Nanobody variants against KorA

The nanobody covers a patch of KorA, a protein from Burkholderiaceae, made up of a helix and the loop leading into it. On this surface, tryptophans lie among acidic, basic and other polar side chains.

Target sequence: MQNRTVPMGIALSDVDDAFATGKASNVTIEGHGPKSWRVTFTVPDPRTGEPQLFTVLTQRGKIREWADPRNLLEWLADRYAVSEGSFVMLKEGDNRESEEGEP

Starting nanobody: QVQLVESGGGLVQAGGSLRLSCAASGISIDFVALAWYRQDPGKQRALVARIASNGNTYYDDSVKGRFTISRDNAKNTVHLQMNSLKPEDTAVYYCNARDYEVEKEYWGQGTQVTVSS

All structures and binding outcomes here are computed rather than measured. Residues are numbered sequentially along each chain, not by an antibody scheme, and every mutation is in the binder.

1. F31G/E101F changes CDR1 and CDR3. In the starting binder, Phe31 rests against target Arg79, while Glu101 contacts target Trp75 and forms salt bridges with Arg64 and Arg79. The predicted effect on binding is favorable, and both mutations are kept. Gly31 makes no stable contact, but Phe101 settles against target Leu12, Arg64, Trp66 and Trp75. Binder Ala52 also reaches target Asp78, and binder Arg98 bonds with target Asn71 and Glu74. A ring plausibly suits the largely nonpolar surface around the tryptophans, though neither mutation is tested alone.

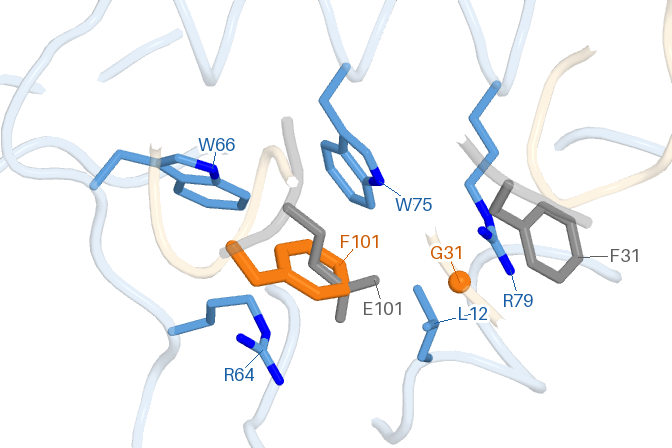
F31G/E101F near target Leu12, Arg64, Trp66, Trp75 and Arg79, with old side chains gray, new ones orange and target residues blue. These views use one predicted model apiece and draw its polar contacts as dashes; the discussion ignores those that don't recur across predictions.

2. N54E/F101W/E103W replaces the new Phe101 and two polar residues. Asn54 in CDR2 hydrogen-bonds to the backbone of target Arg79, and Glu103 in CDR3 to target Asn71 and the backbone of Ala67 and Asp68. The variant's predicted affinity falls sharply, and it is dropped. No reliable bound arrangement emerges. Losing the glutamate's hydrogen bonds while adding bulky rings is a possible cause.

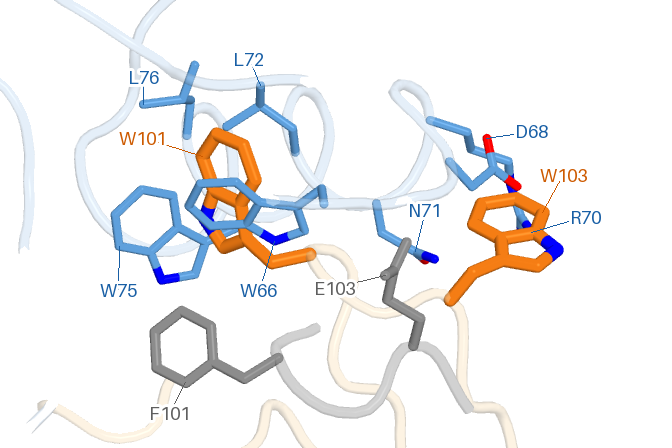
F101W and E103W overlaid on the earlier design's pose, near target Trp66, Asp68, Asn71 and Trp75.

3. Y100L/F101Q exchanges neighboring CDR3 aromatics. Tyr100 lies along target Asn71, Glu74, Trp75 and Asp78, and Phe101 sits against the target's tryptophans. The pair is predicted to be a wash, so it is not carried forward. Leu100 keeps the helix contacts except Asp78, while Gln101 touches target Trp75 and makes a backbone hydrogen bond to Arg64. Binder Arg50 gains a salt bridge with target Glu74, and CDR2 hydrogen bonding shifts from target Arg79 to Asp78. New polar contacts may offset the lost packing.

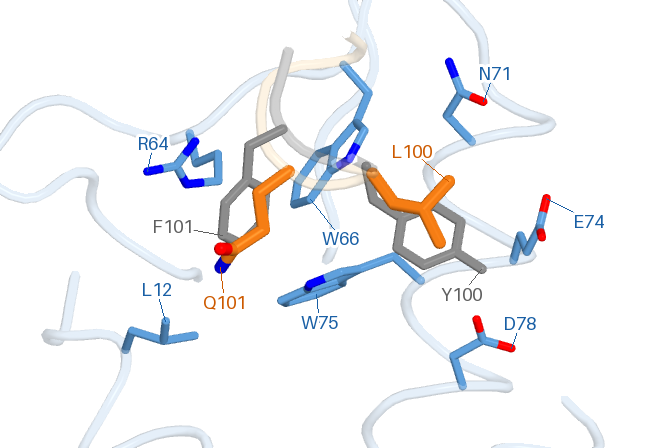
Y100L/F101Q beside target Arg64, Trp66, Asn71, Glu74 and Trp75.

4. Y100F removes the hydroxyl from binder Tyr100, whose ring lies on the target helix and whose backbone bonds to target Trp66. Given this mutation, the binder is expected to bind better, and it becomes the best design so far. Phe100 retains the same partners. Binder Ser53 now hydrogen-bonds to target Asp78, while bonds from CDR2 to target Arg79 and from binder Arg98 to target Asn71 disappear. The hydroxyl seems unnecessary, and its removal may let CDR2 sit more favorably.

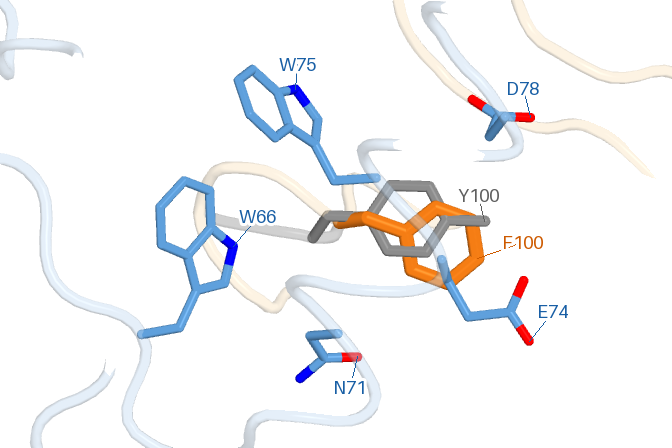
Y100F with target Trp66, Asn71, Glu74, Trp75 and Asp78.

5. S53A alters a CDR2 serine that hydrogen-bonds to target Asp78 through both its side chain and its backbone. Computed affinity roughly matches the best design so far, which stays unchanged. Ala53 keeps the backbone bond and rests its methyl group against the same aspartate. The serine's side-chain bonds apparently add little, perhaps because they only replace bonds to water.

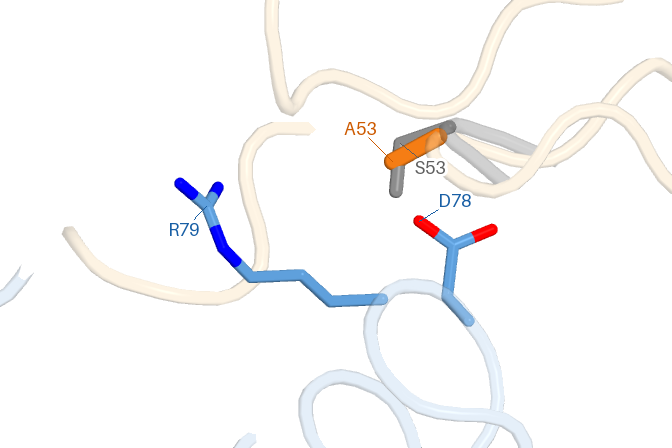
S53A next to target Asp78 and Arg79.

6. I29V/L34M changes two CDR1 residues, neither in sustained contact with the target. The modelled effect on binding is unfavorable, and the pair is discarded. Val29 and Met34 also make no lasting contact, so the interface does not explain the result. Altered packing within the nanobody is one possibility.

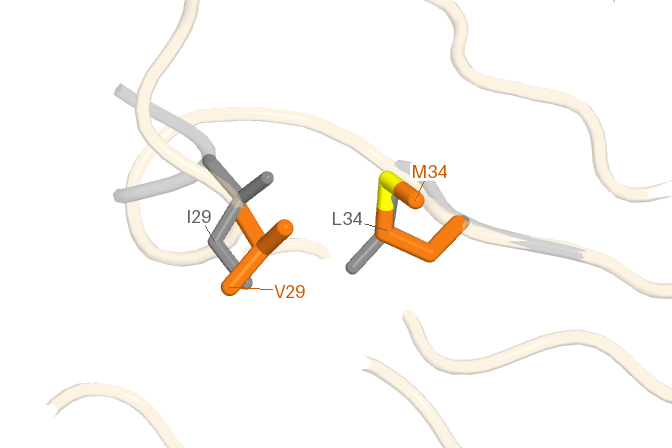
I29V/L34M, with no target residue near enough to be drawn.

7. A52K/F100Y lengthens Ala52 in CDR2, which touches target Asp78, and returns the hydroxyl to Phe100 where it lies on the target helix. Predicted affinity decreases, and neither mutation is kept. Both new residues retain their predecessors' partners, but binder Phe101 and Glu103 lose their polar bonds to target Arg64, and Phe101 leaves target Val56. Binder Arg98 bonds with target Asn71 and Glu74 while approaching the like-charged Arg70. Undoing Y100F probably accounts for some of the loss, and the lysine's share is unknown.

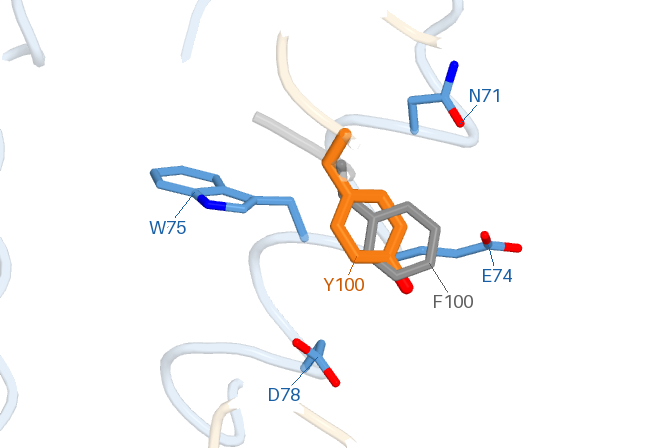
F100Y against target Asn71, Glu74, Trp75 and Asp78.

8. A33S/S53A/K104E places a mutation in each CDR. Ala33 only grazes target Asp78, Ser53 hydrogen-bonds to it, and Lys104 has no regular partner on the target. The combination is predicted to be an improvement, and all three are carried forward. Ser33 gains a hydrogen bond to target Asp78, Ala53 lies against Asp78 and Arg79, and Glu104 remains unengaged. Since S53A alone is about neutral, the new hydroxyl-to-carboxylate bond is an attractive explanation, although the charge reversal could also contribute.

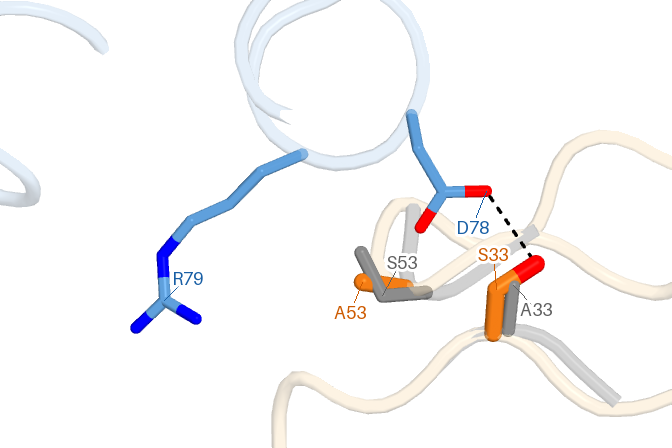
A33S and S53A beside target Asp78 and Arg79.

9. S33G strips away the CDR1 side chain that now hydrogen-bonds to target Asp78. With this mutation the binder is expected to bind far worse, so Ser33 stays. Gly33 hardly reaches the aspartate, and binder Ala53 and Asn54 lose their packing against target Arg79. This single change suggests that the serine both holds the aspartate and helps seat CDR2, though glycine's flexibility may add to the cost.

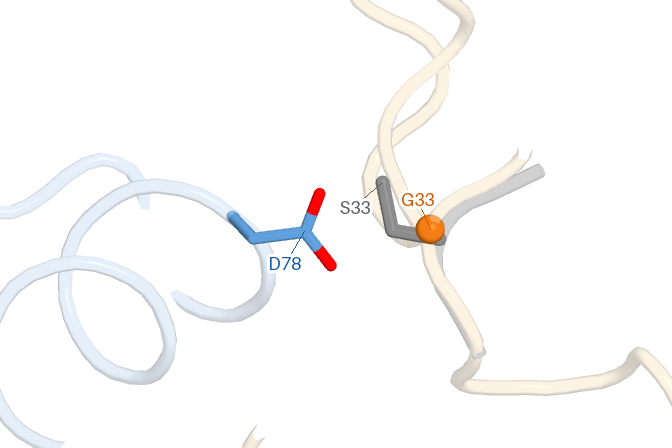
S33G facing target Asp78.

10. E103W is now tested alone. Binder Glu103 forms a salt bridge with target Arg64, lies against Trp66, and hydrogen-bonds to Asn71 and the backbone of Ala67 and Asp68. Computed affinity drops far below that of the best design so far, and the variant is set aside. It cannot be placed on the target with confidence. A carboxylate can accept hydrogen bonds from backbone amides and pair with arginine, whereas an indole does neither and probably crowds the loop. This mutation could be enough to explain variant 2.

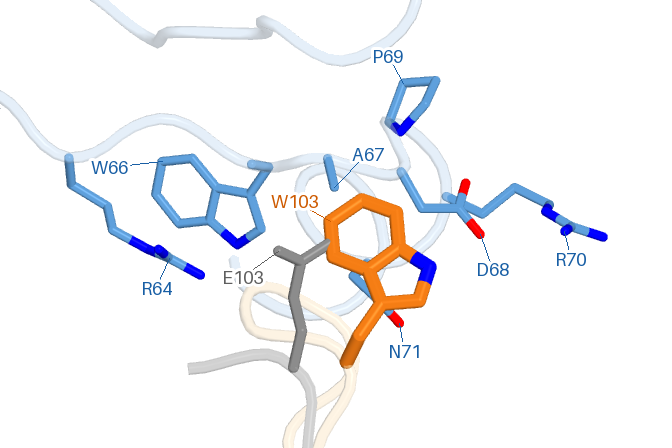
E103W superimposed on the earlier design's pose, with target Arg64, Trp66, Ala67, Asp68 and Asn71.

11. G31M/S33T/N54S alters the binder residues around the end of the target helix. Gly31 brushes target Arg79, Ser33 bonds to target Asp78, and Asn54 touches both while hydrogen-bonding to the aspartate's backbone. The predicted effect is strongly unfavorable, and nothing is kept. With no dependable model of the complex, the cause is uncertain. Added bulk in CDR1 and a shorter side chain in CDR2 may each disturb the fit around the aspartate.

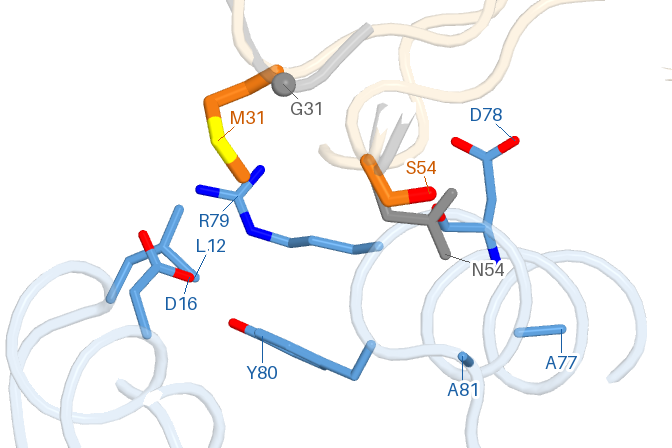
G31M and N54S placed on the earlier design's pose, near target Ala77, Asp78, Arg79 and Tyr80.

12. S33N/A52L/E103I enlarges Ser33 and Ala52, both in contact with target Asp78, and replaces Glu103 at the target loop. The variant's modelled affinity decreases steeply, and it is dropped. No convincing binding mode is found. Isoleucine's side chain cannot reproduce the glutamate's polar bonds, and the larger residues may crowd the aspartate, but these effects cannot be separated.

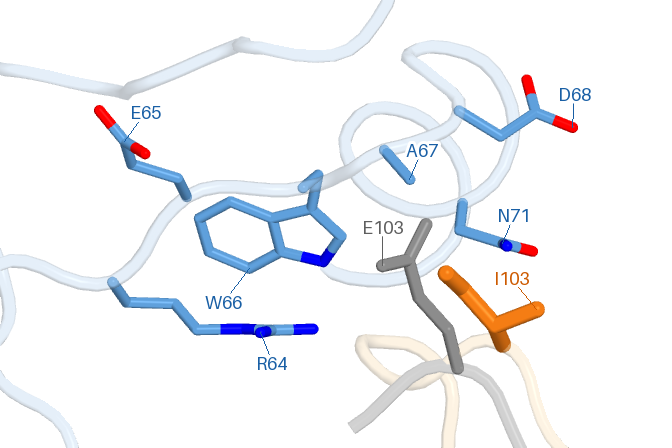
E103I overlaid on the earlier design's pose, beside target Arg64, Trp66, Ala67, Asp68 and Asn71.

13. A53V/F100W/F101N changes three packing residues. Ala53 meets target Asp78 and Arg79, Phe100 lies on the target helix, and Phe101 contacts target Leu12, Val56, Arg64, Trp66 and Trp75. The set is predicted to be a major setback and is not adopted. Its position on the target is unresolved. Valine and tryptophan may be too large for their sites. Asparagine offers less nonpolar surface, but glutamine is tolerated there in variant 3, so polarity alone is a doubtful explanation.

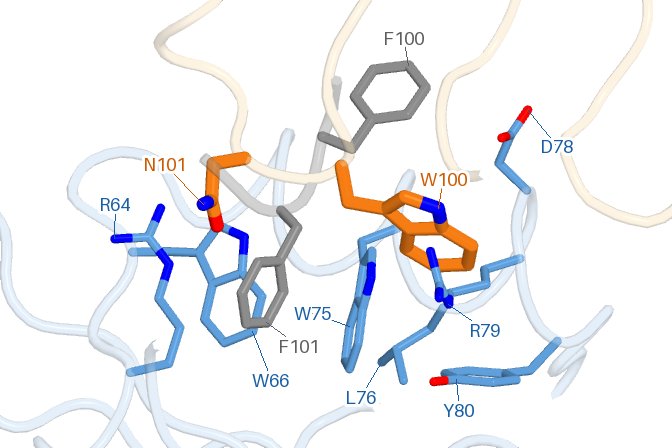
F100W and F101N mapped onto the earlier design's pose, with target Arg64, Trp66, Trp75 and Asp78.

14. F100Y/F101T/E103L replaces the CDR3 residues that contact the target's helix, tryptophan patch and loop backbone, respectively. A binder carrying these mutations is expected to bind much more weakly, and the best design so far stands. The modelled complex is too uncertain to assign contacts. Reversing the helpful Y100F, shrinking Phe101 and removing the Glu103 carboxylate could all contribute.

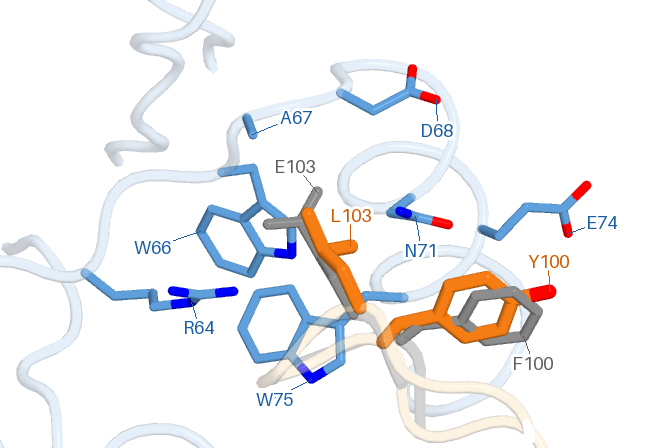
F100Y and E103L set on the earlier design's pose, near target Trp66, Ala67, Asp68, Asn71 and Trp75.

15. G31F/N54Y puts aromatic rings at binder Gly31, which skims target Arg79, and binder Asn54, which bonds to the backbone of target Asp78. Predicted affinity is far lower than for the best design so far, and both mutations are discarded. No trustworthy placement results. The starting design accommodates Phe31, so the tyrosine, or the combined bulk of both rings near the helix end, is the likelier obstacle.

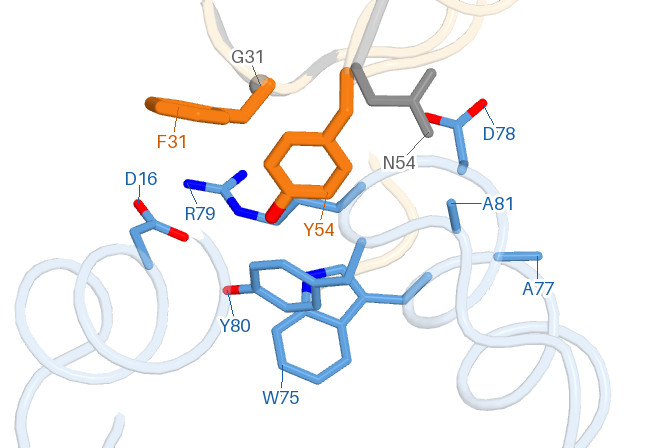
G31F/N54Y superimposed on the earlier design's pose, by target Ala77, Asp78, Arg79, Tyr80 and Ala81.

16. F100K introduces a positive charge where the binder's ring lies across target Asn71, Glu74, Trp75 and Asp78. The computed effect on binding is severely unfavorable, so Phe100 stays. The variant has no well-defined bound position. Although the nearby acids might seem to invite lysine, this site appears to need nonpolar packing, which phenylalanine, tyrosine and leucine can all supply.

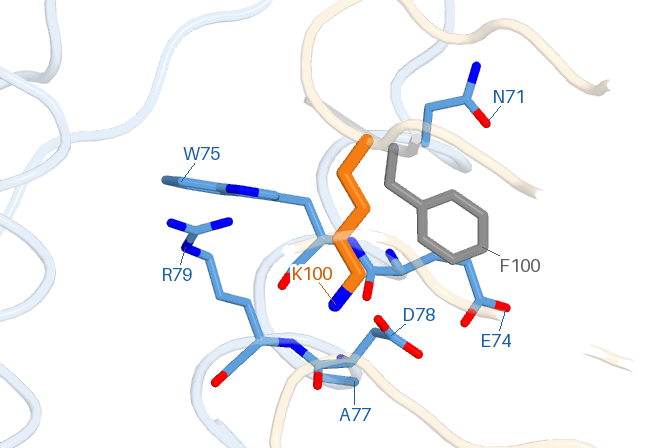
F100K placed on the earlier design's pose, among target Asn71, Glu74, Trp75 and Asp78.

17. A52R/F101M/E103N changes Ala52 beside target Asp78, Phe101 on the target's tryptophan patch and Glu103 at the target loop. Predicted affinity decreases greatly, and the variant is not kept. Arg52 gains a salt bridge with target Asp78, and Met101 still touches target Leu12, Arg64 and Trp75. However, Asn103 holds only target Asn71, with which binder Phe100 loses contact. The new salt bridge seemingly cannot make up for the lost bonds to the target loop.

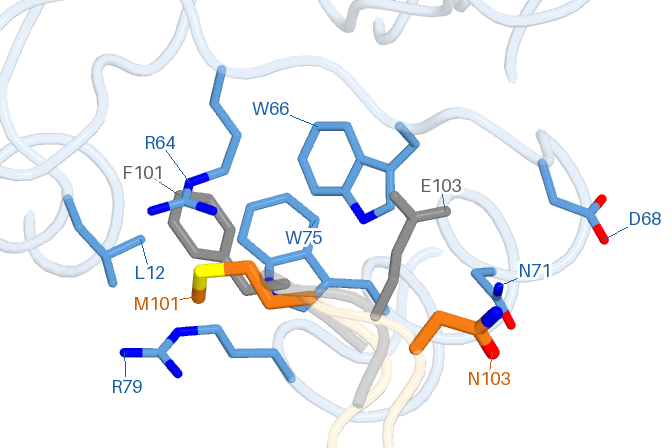
F101M and E103N with target Leu12, Arg64, Trp66, Asp68, Asn71 and Trp75.

The best design overall is variant 8, which carries F31G/A33S/S53A/Y100F/E101F/K104E. It is predicted to bind far better than the starting nanobody, and its interface is modelled with confidence.

Final nanobody: QVQLVESGGGLVQAGGSLRLSCAASGISIDGVSLAWYRQDPGKQRALVARIAANGNTYYDDSVKGRFTISRDNAKNTVHLQMNSLKPEDTAVYYCNARDFFVEEEYWGQGTQVTVSS

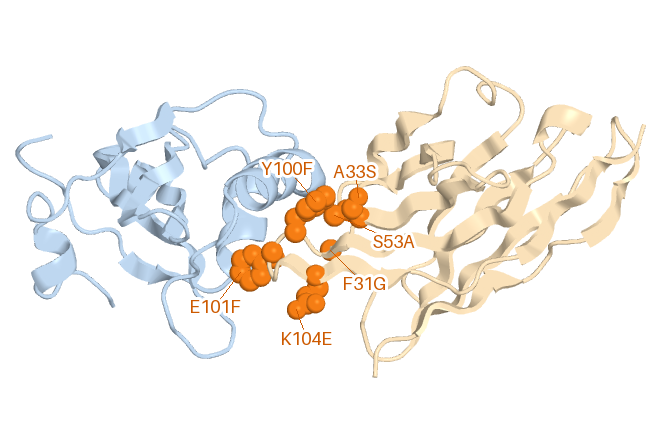
The whole final complex, with the target pale blue, the binder pale orange and side chains that differ from the start shown as orange spheres.

Against this target, the predictions favor a CDR3 that combines nonpolar packing with a polar anchor. Phenylalanine is preferred at binder position 100, lying along the helix by target Trp75. It does better than tyrosine and far better than lysine. Phenylalanine at binder position 101 covers target Leu12, Val56, Arg64, Trp66 and Trp75, although the neutral Y100L/F101Q result suggests that rings are not the only option. Binder position 103 favors glutamate, which links target Arg64, Asn71 and the backbone of Ala67 and Asp68. Every variant replacing it is predicted to bind far worse, though only tryptophan is tested alone.

Around target Asp78 and Arg79, the predictions favor compact binder residues: a hydrogen-bonding serine at 33, glycine at 31, alanine at 52, alanine or serine at 53, and asparagine at 54 to meet the target backbone. Variants with larger residues here all fare worse, though each carries several mutations. The changes to avoid, on these predictions, are removing the binder's Ser33 hydroxyl or Glu103 carboxylate, crowding the end of the target helix, and trading a packing residue for a positive charge simply because a target acid lies nearby.